The starting design was a 124-residue nanobody (VHH), modelled against the strands and loops of a bacterial cupin domain-containing protein. All structures and binding effects described here were computed, and none was measured. Residues are numbered sequentially along each chain, not by an antibody scheme.

Target sequence: MQGILFTRAKAEQKRVEQEWGSLTWLASKELTKSDDITVGLVVIKKGQSNPRHIHGNCSEVIHLQKGRLKHFVDKDFVFMEPGDTLVVPTGVDHYALNIGDEDAVMIVAYPSGQRHFQAVP

Starting design: QVQLQESGGGLVQAGGSLRLSCTVSGRIFSNGSMGWFRQAAGKGREFVAAMSWDGSSTYHTDSVKGRFTISKDSAKNTMYLQMNSLKPEDTAVYYCAHWFFVRRSGVVEVYFNWGQGTQVTVSS

The predicted pose of the binder on its target:
């Protein structure tokens, strides 16, 4: 694996906007030649939620930096406050509802350089 | 504790079909899920299909959608994976799994119970 600096400015130029928030990728096989890890910054707007989904080839670590979430995982949920970390196993569906009064900001990490994403109903 | 036993694996030619079974014994949590994972030689374990324990929802990974179907027979306490139109890339050890959440002292954990696996080999 090569060493690389991937700047905030370059990551923000590639931010993916959604009606519910945004995704900004910080490291991956494609962006940083990181074959074994993906890192992203996910913003969920006040009152919004991201889509229910799974990752079929890797687990996900979700660290909440700002805001408050109700995070649905399979048939259950947890509440998350800043500093909390949630781990979602491979294949387990999940999505988050922002129940706070500001945008929620979370760092996500995957033990794969090319995570699979699949929306589910 | 939950115990899971897979059966129905074997050798089949490409285009063929197999039905995997997972017999479940022990305590099942109503808020849990059941599913199938697979692991090809030298690869990580990957998700195949899942269903809620009450059968109200199912989903399949995209690579098997339309070819594989997860189902259950509640009377027999058995979950199935019907695999049609099999391809050599479906060759793997297939694992039955059950997972559920446990809340303890401010921590919520996901627990997995795994079967021992059954080999599926698809020849070309």

The binder's CDR3 lay across target residues V73 to V78 and reached P89 and V92, while CDR1 met target D74. CDR2 touched target K75, I54, G91, D93 and V120, and the framework extended the interface to target G56, T90 and Q118. Each candidate carried one replacement in the parent sequence, meaning the best binder up to that point.

## S33Y

Binder S33, in CDR1, formed a hydrogen bond with target D74. In the modelled complex, S33Y was a strongly affinity-reducing change. The candidate could not be placed reliably on the target, perhaps because a ring did not fit where the small serine had sat.

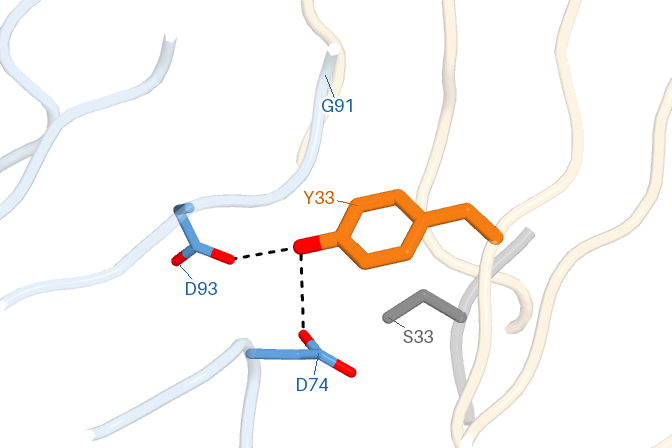
S33Y near target D74, G91 and D93, with the old side chain in gray, the new one in orange and target residues in blue. In every panel, a dashed line is a polar contact in that particular model; the text follows the consensus of the predictions, so the two can differ.

## F112I

Binder F112, in CDR3, rested against target P89. Replacing it with isoleucine lowered predicted affinity and left the binding geometry uncertain. Aromatic faces pair well with proline rings, and a branched aliphatic group probably made a poorer partner.

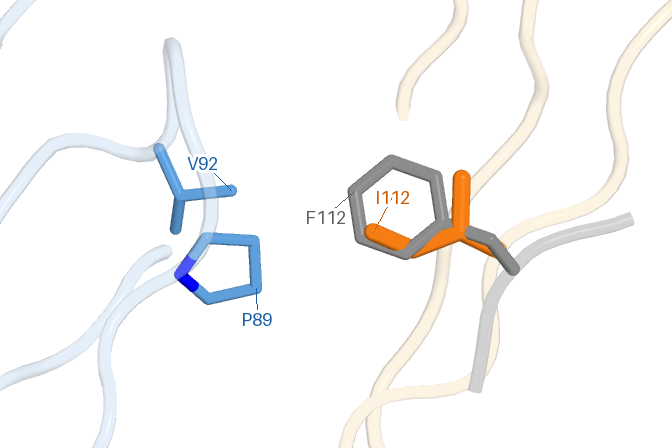
F112I beside target P89 and V92.

## I28V

Binder I28, in CDR1, had no persistent contact with the target. I28V was expected to leave affinity about the same. Valine made no lasting contact either, so the missing carbon apparently mattered little, and the replacement was not kept.

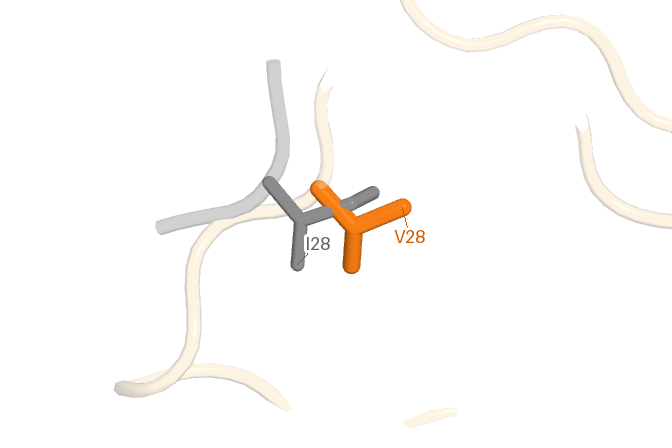
I28V, with no target residue close enough to draw.

## S52D

Binder S52, in CDR2, lay against target K75. The S52D candidate was computed to bind far more weakly, and no dependable pose emerged. Although aspartate might have paired with the lysine, repulsion from neighbouring target D74 may have outweighed that attraction.

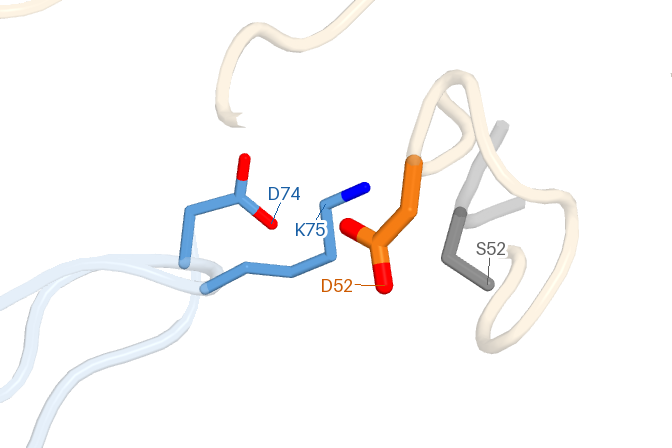
S52D beside target D74 and K75.

## F112Y

F112Y added a hydroxyl to the binder ring that met target P89. It lowered predicted affinity sharply, leaving no well-defined complex. Aromaticity alone was evidently insufficient, possibly because the hydroxyl was crowded or buried without a partner.

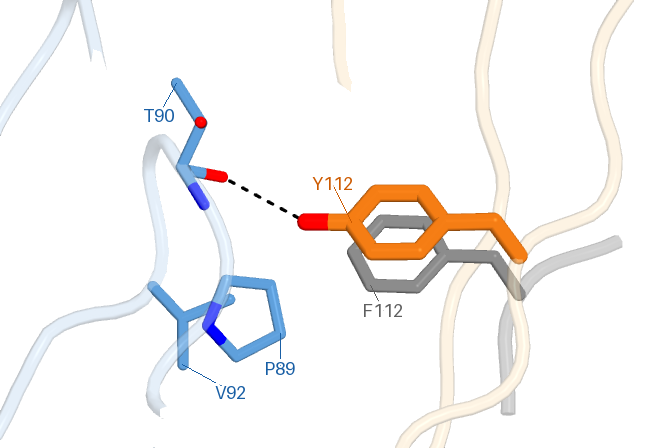
F112Y with target P89, T90 and V92.

## S33P

S33P removed the binder hydroxyl at the hydrogen-bonding contact with target D74. It was expected to reduce affinity greatly, and the binder's placement became unreliable. Proline cannot donate a hydrogen bond, and its rigid backbone may also have distorted CDR1.

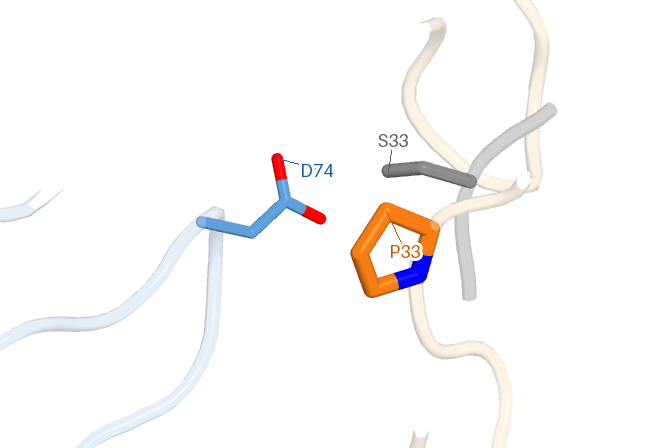
S33P next to target D74.

## F101W

Binder F101, in CDR3, covered target V73, D74 and D76. F101W was roughly affinity-neutral in the prediction and was not carried forward. Tryptophan still touched target V73 and D76 and hydrogen-bonded to the V73 backbone, but lost D74, while binder F112 gained contact with target V92. These gains and losses may have cancelled.

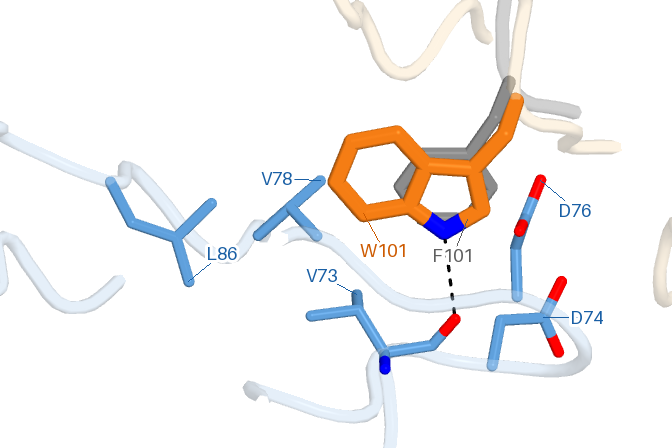
F101W among target V73, D74, D76, V78 and L86.

## F112W

F112W enlarged the binder ring lying on target P89. This weakened predicted binding, and the candidate found no convincing orientation. Together with isoleucine and tyrosine, it suggested a site matched to the size and nonpolar character of a plain phenyl ring.

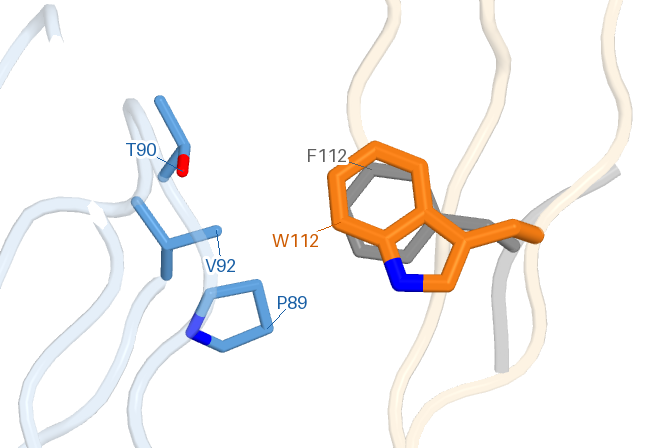
F112W with target P89, T90 and V92.

## R103D

Binder R103, in CDR3, made a salt bridge with target D76 and a hydrogen bond to the backbone of target F77. R103D was expected to lower affinity severely. No trustworthy pose remained, plausibly because the charge reversal removed both interactions and brought two carboxylates together.

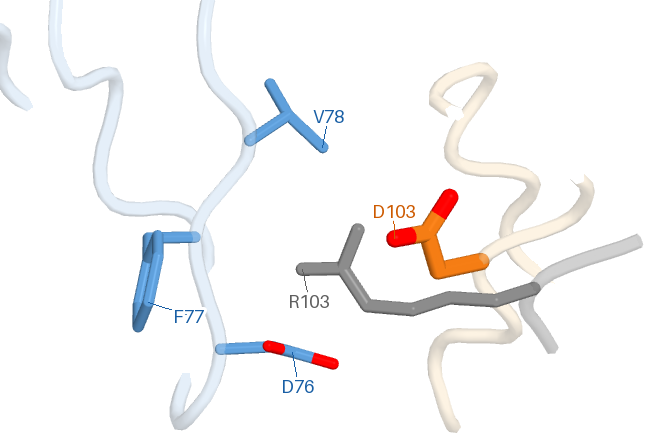
R103D laid onto the parent's pose, beside target D76, F77 and V78.

## S33D

S33D put an acid in place of the binder serine bonded to target D74. In the computed complex this was a heavily affinity-reducing change, with the pose unresolved. Aspartate is polar but normally lacks a side-chain donor, and it probably repelled the acidic surface around target D74 and D93.

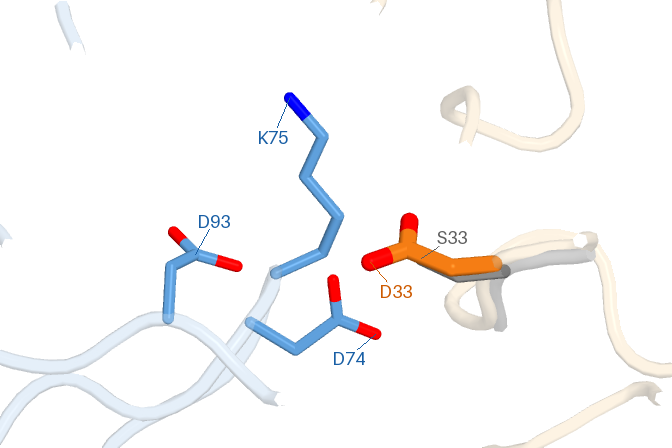
S33D laid onto the parent's pose, near target D74, K75 and D93.

## W99R

Binder W99, in CDR3, leaned on target V92. Replacing it with arginine cut predicted affinity steeply, and the new contacts could not be assigned. Despite the nearby target acids, a flexible cation seemed a poor substitute for a broad ring against valine.

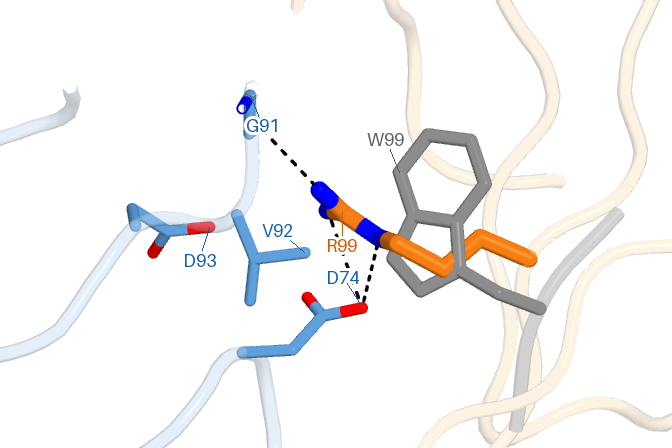
W99R among target D74, G91, V92 and D93.

## F101I

F101I placed a branched aliphatic side chain where the binder's phenylalanine had touched target V73, D74 and D76. It was expected to raise affinity greatly, and this candidate became the parent sequence.

Isoleucine kept target V73 and D76 but gave up D74, and binder F112 gained target V92. That gain had also accompanied the neutral F101W, so it could hardly explain the improvement alone. More likely, a compact hydrophobic group fitted against target V73 without crowding the adjacent acids.

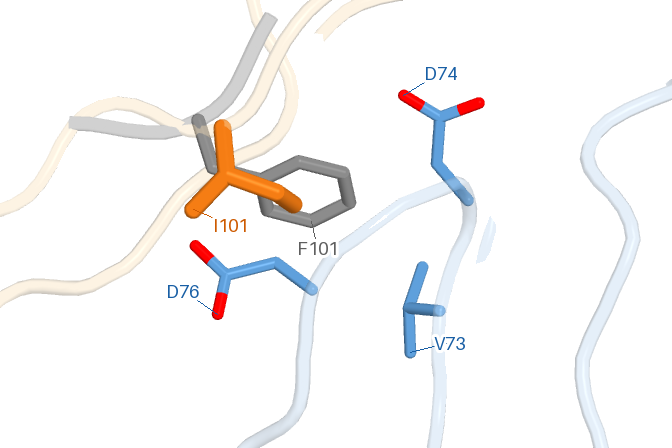
F101I beside target V73, D74 and D76.

## I101H

In the new parent, binder I101 sat against target V73 and D76. The I101H candidate was predicted to bind far less tightly, so isoleucine stayed.

Histidine touched target K75 and D76 and hydrogen-bonded to the latter, but left V73. Binder V108 gained target D76, whereas binder Y59 and W99 lost their packing against target D93 and V92, respectively. The added polar bond apparently could not repay the lost packing.

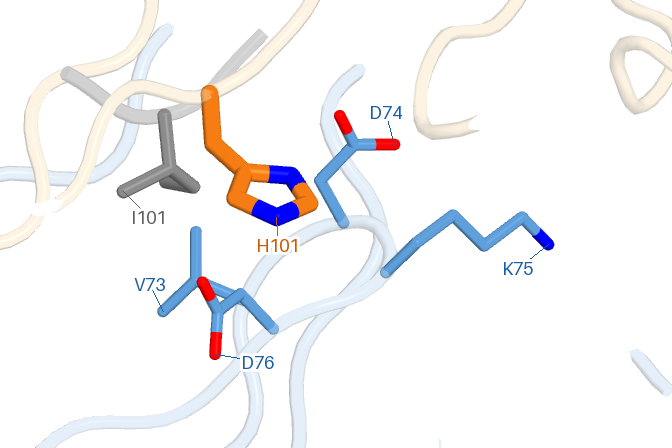
I101H with target V73, D74, K75 and D76.

## V102D

Binder V102, in CDR3, made no sustained contact with the target. V102D raised predicted affinity and joined F101I in the parent sequence. Aspartate had no regular target partner either, so the contacts did not explain the gain. An effect on loop conformation or solvation was one possibility.

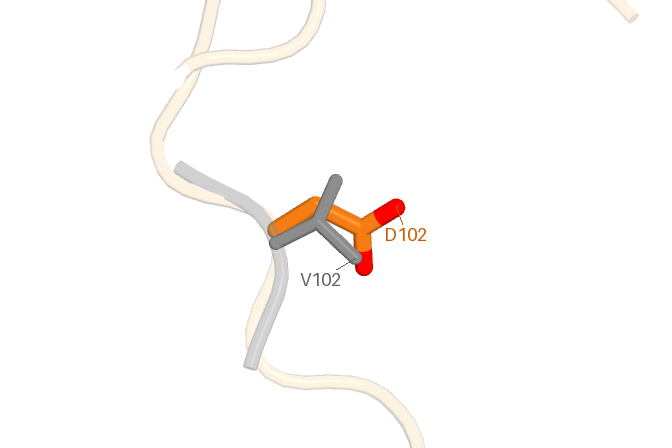
V102D, with no target residue near enough to show.

## S33H

Binder S33 still hydrogen-bonded to target D74 in this parent. S33H was expected to lower affinity drastically, and it yielded no credible arrangement of the complex. Histidine can donate a hydrogen bond, so the replacements at this position together implied a need for both a donor and a small side chain.

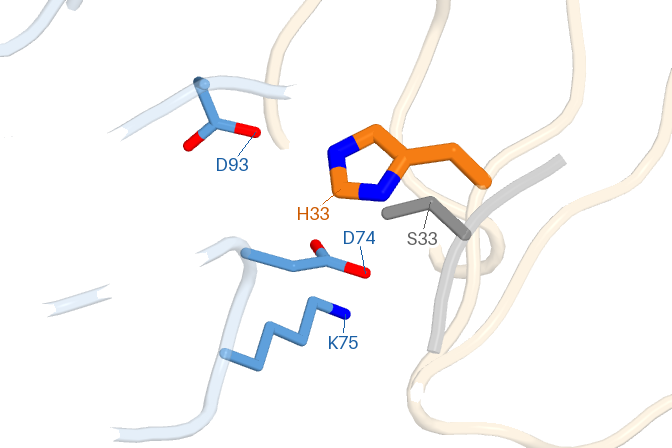
S33H near target D74, K75 and D93.

## Y59F

Binder Y59, in CDR2, contacted target I54, D93 and V120, with hydrogen bonds to the D93 side chain and the G91 and D93 backbones. As modelled, Y59F was an affinity-reducing change.

The ring kept target I54 and V120 and added Q118, A119 and P121, while binder F37 gained target G91. The hydrogen bonds disappeared, however, and the wider packing seemingly did not make up for the hydroxyl.

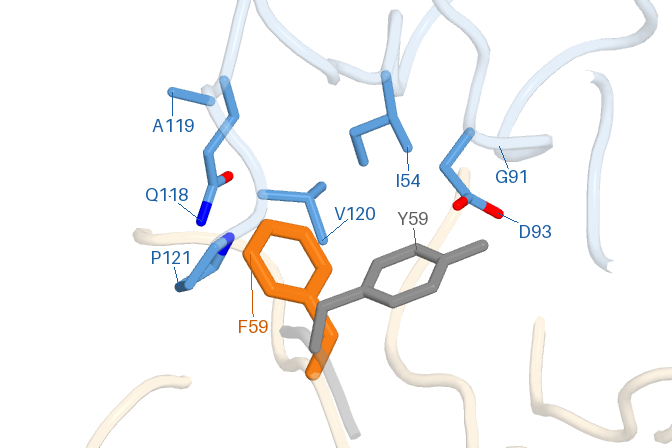
Y59F among target I54, G91, D93 and Q118 to P121.

## G32Q

Binder G32, in CDR1, only grazed target D74 and K75. G32Q kept predicted affinity essentially unchanged and was not adopted. Glutamine found no stable partner, which may explain why its bulk was tolerated. A new hydrogen bond between binder S57 and target K75 brought no evident net benefit.

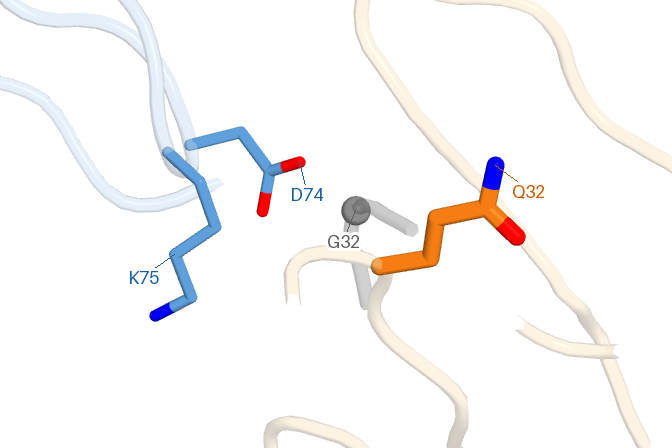
G32Q near target D74 and K75.

## R103V

R103V put a short, uncharged side chain in place of the binder arginine that held target D76 and the F77 backbone. It was expected to cause a large loss of affinity.

Valine touched target V78 instead, and binder V108 reached target L86, but binder D62 lost a hydrogen bond to target Q118. Since removing the charge and reversing it were both costly, the arginine's own polar interactions probably mattered.

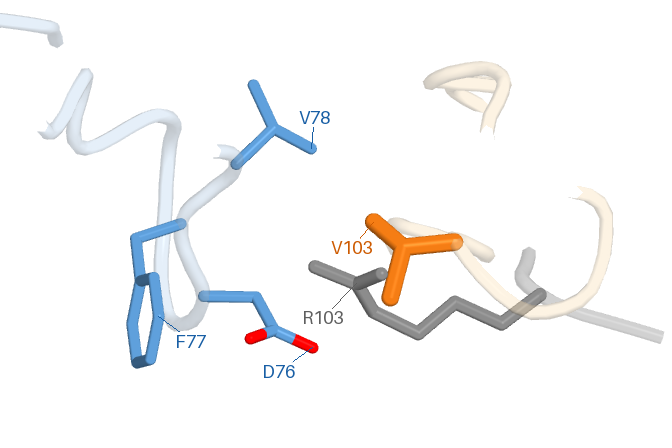
R103V beside target D76, F77 and V78.

## The resulting design

The best design overall carried F101I and V102D and was predicted, with a confidently modelled interface, to bind far better than the starting nanobody.

Final design: QVQLQESGGGLVQAGGSLRLSCTVSGRIFSNGSMGWFRQAAGKGREFVAAMSWDGSSTYHTDSVKGRFTISKDSAKNTMYLQMNSLKPEDTAVYYCAHWFIDRRSGVVEVYFNWGQGTQVTVSS

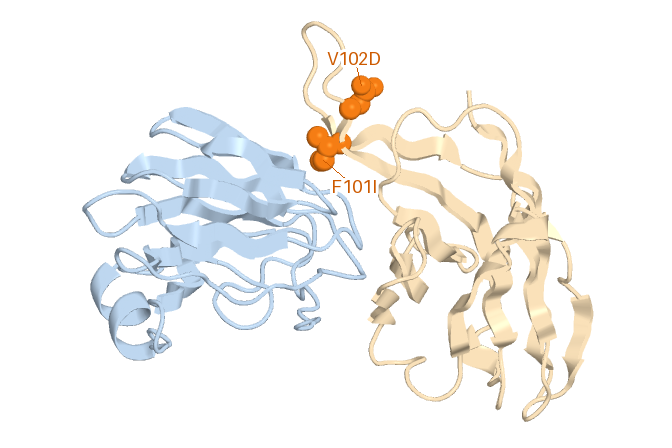
The whole final complex, with the target in pale blue, the binder in pale orange and the side chains from F101I and V102D as orange spheres.

The predictions favored a binder that gave the target's acids suitable partners: a small serine donor at binder position 33 for target D74, arginine at 103 for target D76 and the F77 backbone, and tyrosine at 59 for target G91 and D93. They also favored closely fitted hydrophobic groups: isoleucine at 101 against target V73, phenylalanine at 112 against target P89 and V92, and tryptophan at 99, which in the final model both covered target V92 and hydrogen-bonded to D74. Binder framework residues F37, F47, H60 and D62 completed the interface but were never varied.

The predictions disfavored acids at binder positions 33, 52 and 103, near the target's own carboxylates, although aspartate helped at the non-contacting position 102. They also argued against rings at 33, arginine at 99, histidine at 101, valine at 103, loss of the hydroxyl at 59 and every tested departure from phenylalanine at 112. On this surface they tended to reward fit and preserved polar pairings over additional contacts.